Antibody Fv variants against cyanobacterial glutaredoxin 2

This site on glutaredoxin 2 from Cyanobacteriota mixes aromatic rings with amides and charged side chains, spread over helix and loop. A binder has to cover the rings while giving the nearby polar groups partners to replace the water they lose.

The target sequence is: MKLTLYSKPGCHLCEGLQEKLEQIHTIELEIRDITTREDWFQAYQYEIPVLYLEETMLPRPSPRSTVQQLESMLQKYMSSNA

The starting Fv is: VH: QVQLQESGPGLVKPSETLSLTCTVSGFPVSKAVWHWVRQAPGKGLEWLGVIAKSGRTHYNTPFTSRLTISVDTSKNQFSLKLSSVTAADTAVYYCARPKDTALAHWGQGTLVTVSS VL: EIVLTQSPDFQSVTPKEKVTITCRASQSVLSFFHWYQQKPDQSPKLLIKHASTLLSGIPSRFSGSGSGTDFTLTINSLEAEDAATYYCQQHYVLPLTFGQGTKLEIK

Here is the predicted structure of the unmutated complex.
Amino acid sequence: MKLTLYSKPGCHLCEGLQEKLEQIHTIELEIRDITTREDWFQAYQYEIPVLYLEETMLPRPSPRSTVQQLESMLQKYMSSNA
Amino acid sequence: QVQLQESGPGLVKPSETLSLTCTVSGFPVSKAVWHWVRQAPGKGLEWLGVIAKSGRTHYNTPFTSRLTISVDTSKNQFSLKLSSVTAADTAVYYCARPKDTALAHWGQGTLVTVSS
Amino acid sequence: EIVLTQSPDFQSVTPKEKVTITCRASQSVLSFFHWYQQKPDQSPKLLIKHASTLLSGIPSRFSGSGSGTDFTLTINSLEAEDAATYYCQQHYVLPLTFGQGTKLEIK
Repeated sequence: MKLTLYSKPGCHLCEGLQEKLEQIHTIELEIRDITTREDWFQAYQYEIPVLYLEETMLPRPSPRSTVQQLESMLQKYMSSNA
Repeated sequence: QVQLQESGPGLVKPSETLSLTCTVSGFPVSKAVWHWVRQAPGKGLEWLGVIAKSGRTHYNTPFTSRLTISVDTSKNQFSLKLSSVTAADTAVYYCARPKDTALAHWGQGTLVTVSS
Repeated sequence: EIVLTQSPDFQSVTPKEKVTITCRASQSVLSFFHWYQQKPDQSPKLLIKHASTLLSGIPSRFSGSGSGTDFTLTINSLEAEDAATYYCQQHYVLPLTFGQGTKLEIK
């Protein structure tokens, strides 16, 4: 399953979330820099970080979420989509 | 055509709350992003904040403790409240809507004077 | 916060002449950069979006150029109706910021 993170250079919350997600090797992580596409920038510039599991938007995790808490959250959504 | 119009009291006493409404015509308020900008007499433009489609708000740093931007979908309006005003808050207040990040649509502006 | 610095602050210009206004950003804003015109007692009016894209209905004597940190608004053959204050603005990073303005007057 593919996890997409919409992000932007200098987004503090995005960087922290990305670092945690990179430790979860059971999913394919794609980082999308919204400054490289006008449609992404228009959609997400006020909302980043934004996560999708496949085509489903996920709620924004707390900045205090641990890697294990993030992994548990993802497993729940993967079970719902399976 | 999208039209924006600011309304509210033109005079506010110091320490009170400045409250303005922007009425949107020709477009659903829930389907766009909305900005507030102000201009003190004889001065430049100052961005105050934005409310996104999700309801998420972002405020300019000096206003984070005093500013609230909200949306009323039943009246097709969005609003600004600025608490604890001083004479420094005297300005023309504009509501605005972006198109492709540029602020393409502006209201006519409303002068708010903060005076005893 | 990105500071935008315009030059000049004020210019008195003869009709038909070319006017150049510059805006410098304290850090790169790529092309998330816009120009506005404001006439006395009026709302700002968007002239140019994304550094160089002229809005529909804006006279072709207006043009914009630049990217990154250095941007230019050019008015070829100034007309009397162009007397106004011009603002640059970036929308790359919140908070949104404007230049201090350039006031053009007709001599």

Every structure and outcome here is computed, and none has been tested by experiment. Binder residues carry H: or L: for the heavy or light chain, and target residues have no prefix. Numbering runs sequentially along each chain, without an antibody numbering scheme. Each candidate is built on and compared with the parent, the best design so far, and its changes carry forward only if it becomes the new parent.

In the starting model, H:V33, H:V50, H:A52, H:H58 and L:L94 surround Y46, while H:H35 and L:H91 hydrogen-bond to it. H:S54 and H:R56 engage E47. On the helical part of the site, H:T101 and L:F32 rest against F41, and L:F32 and L:Y92 meet T35.

The H:S54N candidate's predicted affinity sinks far below the parent's. The serine, in CDR-H2, hydrogen-bonds to E47, and with asparagine the complex cannot be modelled reliably. An amide can also donate a hydrogen bond, so the trouble may lie in its longer reach and different geometry.

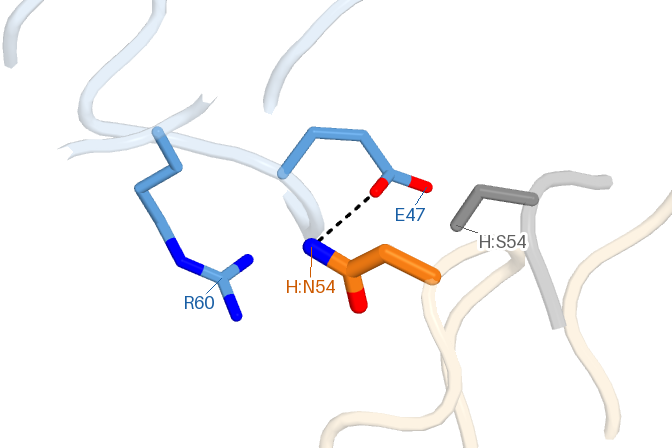
H:S54N is shown near E47 and R60, with the old side chain gray, the new one orange and target residues blue, as in all the close-ups. These views use one predicted model apiece and draw its polar contacts as dashes; the text goes by what most predictions agree on, which may be fewer bonds.

Consider L:Y92F/L:L94Y, which is predicted to worsen binding. In the parent these CDR-L3 residues touch T35 and Y46 respectively. The pair removes a hydroxyl at the first position and puts a larger, more polar ring at the second. No dependable pose emerges, and the effects of the two changes cannot be separated.

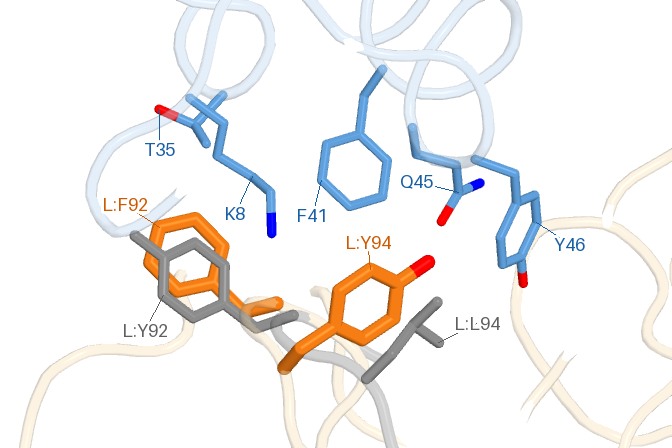
L:Y92F/L:L94Y is shown with K8, T35, F41, Q45 and Y46.

When introduced into this binder, H:P98E greatly improves modelled binding. The CDR-H3 proline has no lasting contact with the target, whereas glutamate hydrogen-bonds to Q45 and Y46 and lies against the tyrosine. A carboxylate is a good acceptor for amide and hydroxyl donors, which plausibly explains the gain, though freeing the backbone from proline may contribute. Elsewhere, the L:Y92 backbone gains a hydrogen bond to K8, and H:H35 loses its bond to Y46. This candidate becomes the parent.

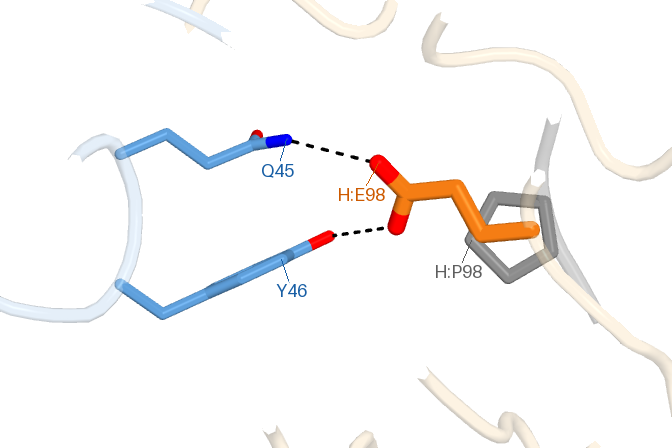
H:P98E is shown beside Q45 and Y46.

Within the binder, the L:Y92K change leaves predicted affinity about where it was, and the parent stands. Lysine gives up the tyrosine's contact with T35 but keeps the hydrogen bond to K8, which uses the binder's backbone. The aromatic ring therefore seems dispensable here.

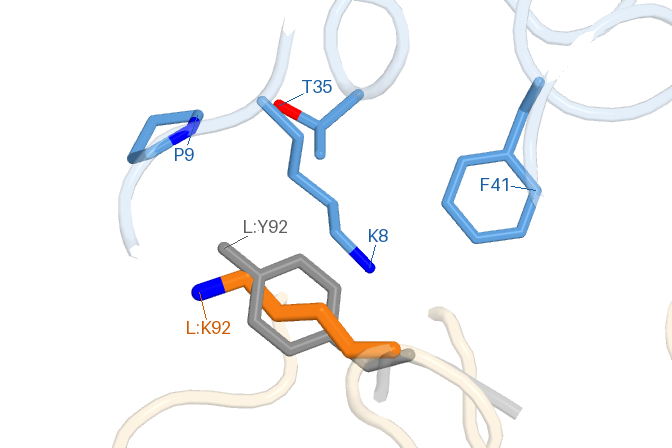
L:Y92K is shown with K8, P9, T35 and F41.

H:V50G gives a far worse binder in the prediction. This CDR-H2 valine presses against Y46, and the glycine candidate has no trustworthy placement on the target. Removing the side chain probably leaves a hollow beside the ring and may also loosen the backbone.

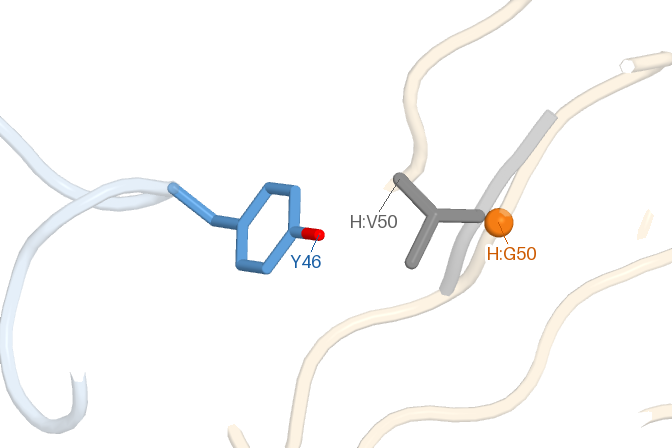
H:V50G is shown next to Y46.

The H:V50L change seems to hurt, judging by computed binding. Leucine touches Y46 just as valine does, so the contacts alone do not explain the loss. Together with the glycine result, it suggests that the position needs valine's compact, branched shape as well as its hydrophobicity.

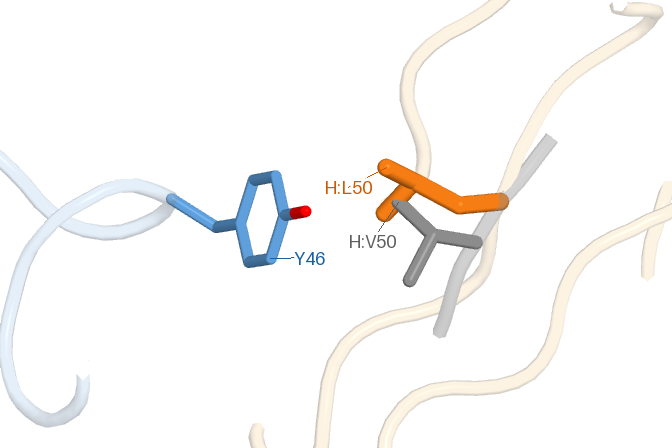
H:V50L is shown next to Y46.

The H:E98Q candidate's affinity is expected to fall below the parent's. Glutamine preserves the hydrogen bonds to Q45 and Y46 and the packing against Y46. With the shape nearly unchanged, a reasonable inference is that the charged carboxylate makes stronger bonds than the neutral amide. H:D100 also comes near the similarly charged E38, though that need not be the cause.

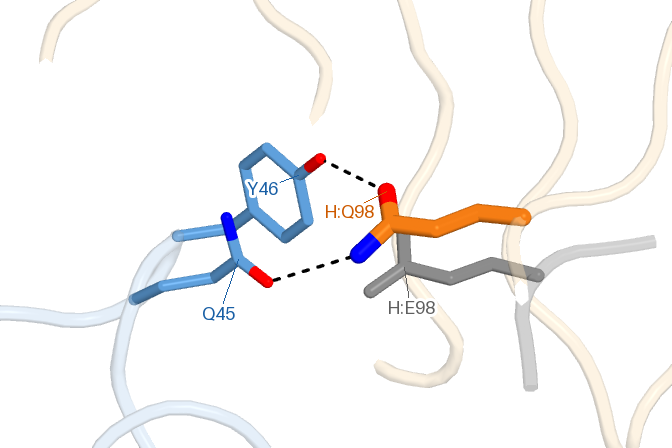
H:E98Q is shown beside Q45 and Y46.

Consider L:F33L/L:L94F, which sharply worsens predicted binding. Neither residue at L:33, in CDR-L1, makes sustained contact with the target, and phenylalanine at L:94 still meets Y46. H:R56, however, trades its salt bridge with E47 for hydrogen bonds to the backbone of Y46, E47 and I48. The larger ring may shift how this target loop sits, but altered packing inside the light chain could also be responsible.

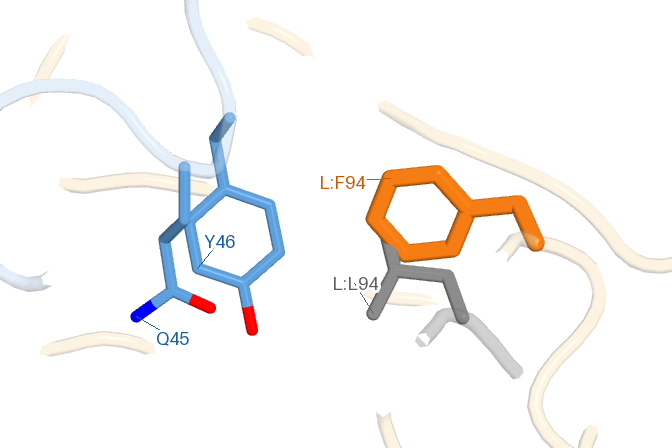
L:L94F is shown with Q45 and Y46.

Introduced into the parent, L:Y92G impairs modelled binding. The backbone bond to K8 survives, the T35 contact goes, and H:R56 again exchanges its salt bridge for bonds to the backbone of Y46 and E47. Since lysine loses the T35 contact at no evident cost, the likelier problem is that glycine makes CDR-L3 too flexible.

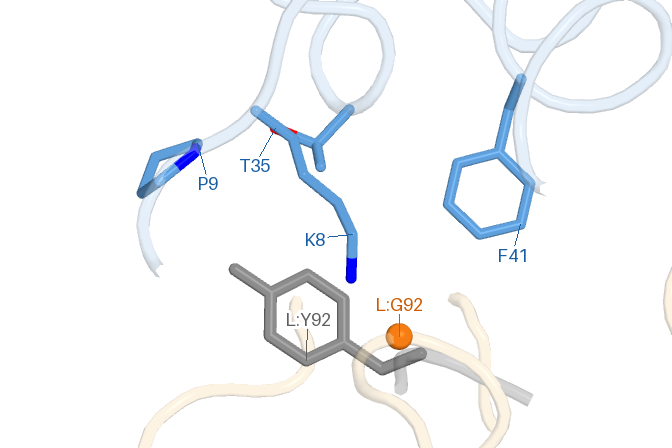
L:Y92G is shown with K8, P9, T35 and F41.

The paired change H:A52I/H:T101Q greatly decreases the binder's computed affinity. Isoleucine in CDR-H2 extends the alanine's Y46 contact to E47, glutamine in CDR-H3 stays against F41, and L:L30 now reaches T35. Against that, H:S54 loses its hydrogen bond to E47 and H:D100 its bond to Q42. Added bulk may be displacing polar partners, although neither change can be blamed alone.

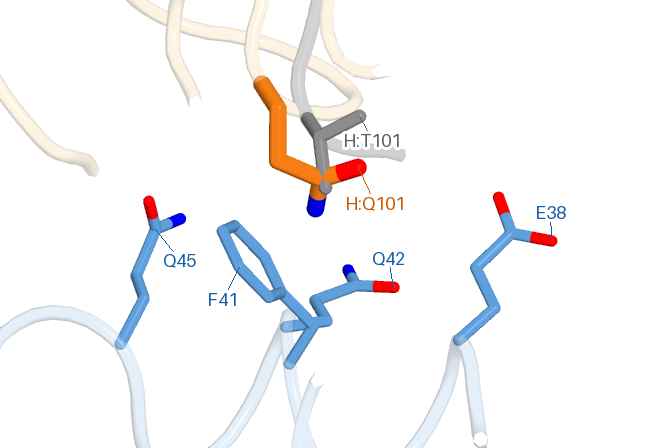
H:T101Q is shown among E38, F41, Q42 and Q45.

H:A52Y makes a much worse binder by prediction. Alanine fits against Y46 with just a methyl group, and tyrosine in its place leaves the bound arrangement unresolved. The space probably takes only a small side chain, a reading that also fits the isoleucine candidate.

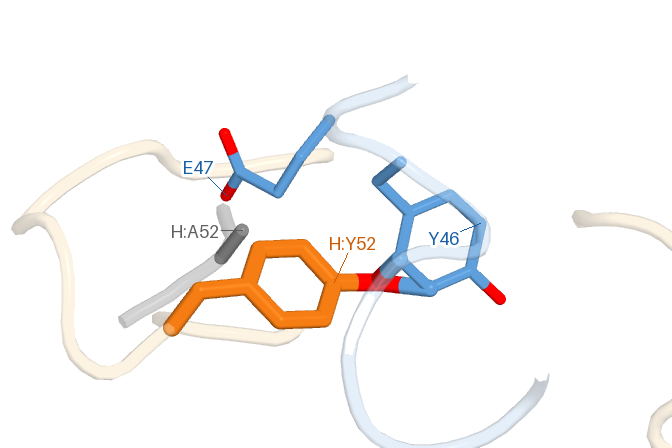
H:A52Y is shown beside Y46 and E47.

The L:F32M change seems to do little to predicted binding and is not kept. The CDR-L1 phenylalanine spans T35 and F41, while methionine holds only F41, so nonpolar cover of F41 may be what matters. H:D100 again approaches E38, this time with no clear penalty.

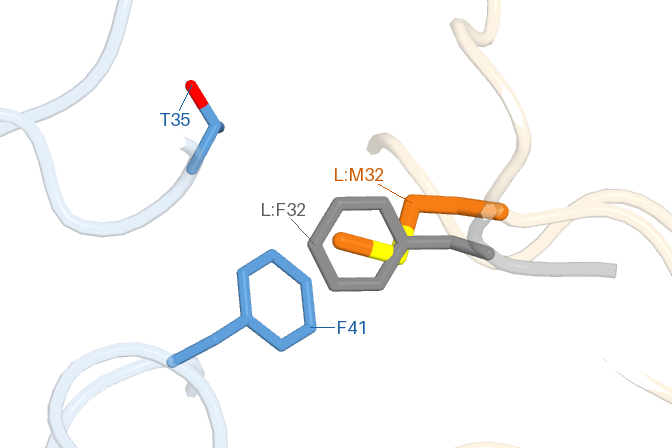
L:F32M is shown with T35 and F41.

The L:Y92Q/L:L94W candidate's modelled affinity drops far below the parent's. The original residues contact K8, T35 and Y46, but the new complex is too uncertain to read. Because L:92 tolerates lysine, suspicion falls on the bulky tryptophan beside Y46, though that change is not tested alone.

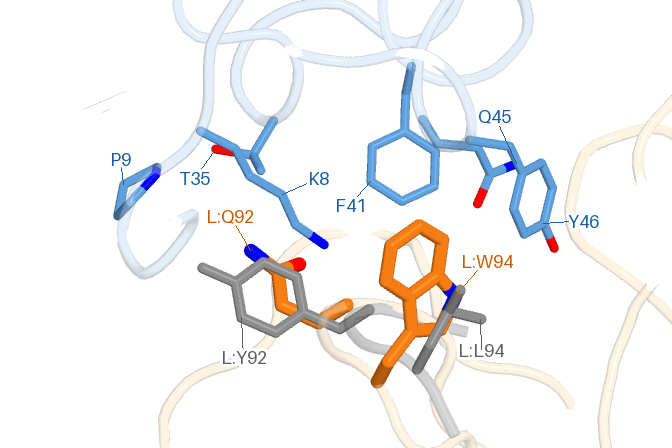
L:Y92Q/L:L94W is shown with K8, P9, T35, F41, Q45 and Y46.

Consider H:V33P/H:T101L, which is expected to improve binding. Proline in CDR-H1 keeps the valine's contact with Y46, and leucine reaches Q42 as well as the F41 that threonine touches. A larger nonpolar side chain plausibly covers this helix better, while proline may stiffen its own loop, so the credit belongs to the pair. The gain comes even though H:D100 loses its hydrogen bond to Q42 and sits near E38. This candidate becomes the parent.

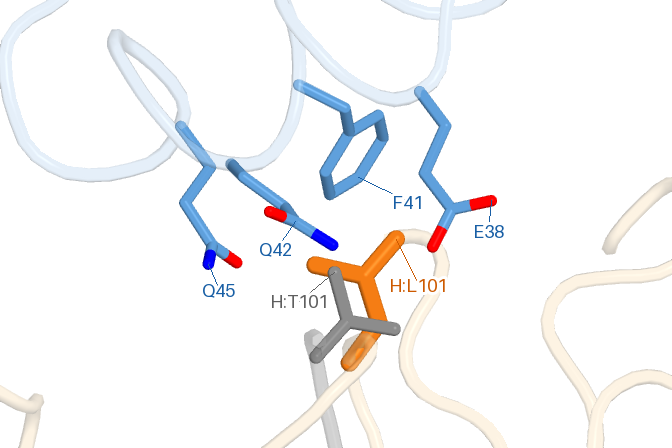
H:T101L is shown among E38, F41, Q42 and Q45.

When introduced together, L:L94F/L:L96Q impair predicted binding. Phenylalanine keeps the leucine's contact with Y46, and glutamine grazes that residue from a CDR-L3 position that had no regular contact. L:H91 loses its hydrogen bond to Y46, and H:R56 swaps the E47 salt bridge for bonds to the target backbone. That swap occurs in both candidates containing L:L94F, hinting that the ring disturbs the fit, though each has a second change.

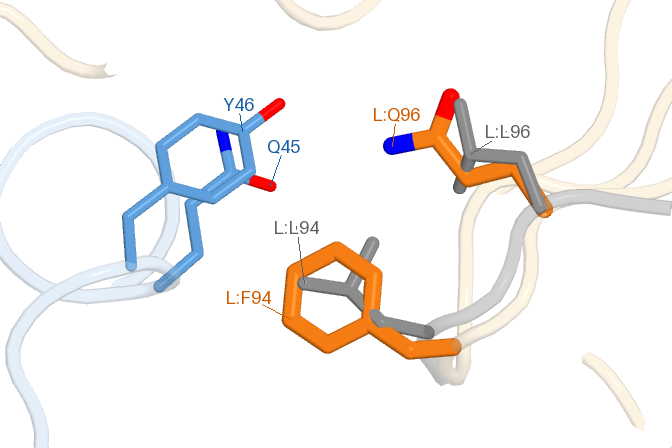
L:L94F/L:L96Q is shown with Q45 and Y46.

Within the binder, the H:L101I change increases computed affinity. Isoleucine retains the contacts with F41 and Q42 and adds one with E38, while H:H35 regains its hydrogen bond to Y46. The two side chains are isomers, so shape is the likely reason: branching closer to the backbone may seat the same nonpolar bulk more snugly along the helix. This candidate becomes the parent.

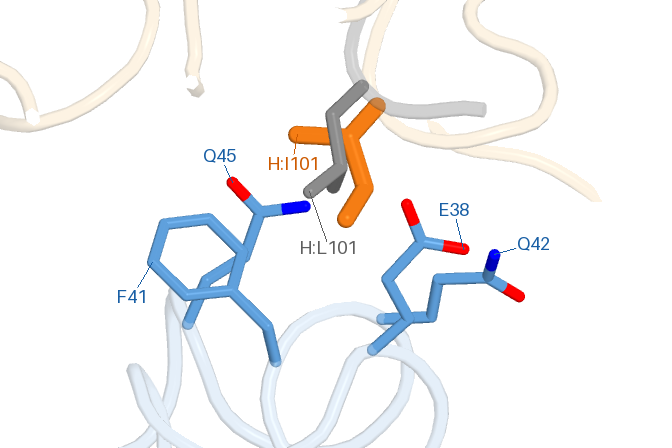
H:L101I is shown among E38, F41, Q42 and Q45.

H:V50W/L:H50K yields a far worse binder in the model. In the parent, H:V50 lies against Y46, and L:H50 in CDR-L2 only brushes E38. Lysine could in principle pair with E38, but there is no credible pose to show whether it does. Crowding by tryptophan is the likelier fault, given that even leucine fares poorly at H:50.

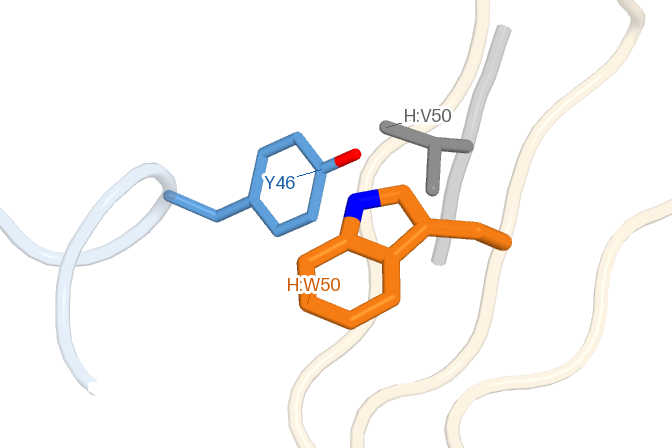
H:V50W is shown next to Y46.

The L:F32Y change seems to leave predicted binding about level, and the parent is retained. Tyrosine keeps the contacts with T35 and F41 and adds a hydrogen bond to the T35 backbone. That bond may only repay the cost of taking water away from its partners.

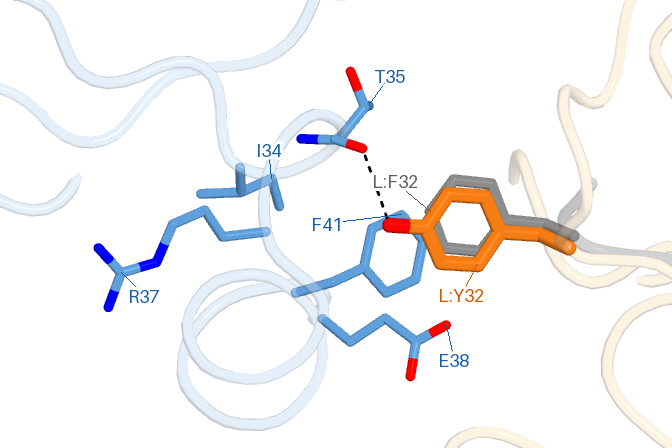
L:F32Y is shown with I34, T35, R37, E38 and F41.

The best design of the series carries H:V33P/H:P98E/H:T101I. It is predicted to bind far better than the start, and its interface is modelled with confidence.

Its sequence is: VH: QVQLQESGPGLVKPSETLSLTCTVSGFPVSKAPWHWVRQAPGKGLEWLGVIAKSGRTHYNTPFTSRLTISVDTSKNQFSLKLSSVTAADTAVYYCAREKDIALAHWGQGTLVTVSS VL: EIVLTQSPDFQSVTPKEKVTITCRASQSVLSFFHWYQQKPDQSPKLLIKHASTLLSGIPSRFSGSGSGTDFTLTINSLEAEDAATYYCQQHYVLPLTFGQGTKLEIK

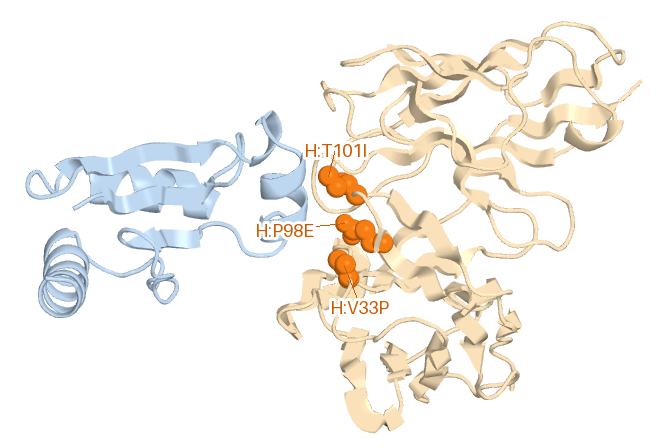
The whole final complex is shown with the target pale blue, the binder pale orange and the side chains that differ from the start as orange spheres.

The predictions favor a close-fitting pocket around Y46, lined by H:P33, H:V50, H:A52, H:H58 and L:L94, with hydrogen bonds from H:H35, L:H91 and H:E98. Glutamate at H:98, which also bonds to Q45, brings the largest single predicted gain and outperforms its neutral amide. Beside the pocket, E47 appears best served by a short hydroxyl at H:54 and a salt bridge from H:R56. Along the helix, the predictions favor a branched nonpolar residue at H:101 covering E38, F41 and Q42, with isoleucine ahead of leucine.

There is more freedom at L:32, where phenylalanine, methionine and tyrosine all cover F41, and at L:92, which bonds to K8 through its backbone and accepts lysine. The predictions argue against glycine at L:92, asparagine at H:54, shrinking or enlarging H:V50, and bulk at H:52. Aromatic residues at L:94 also look best avoided, although that evidence comes entirely from paired changes.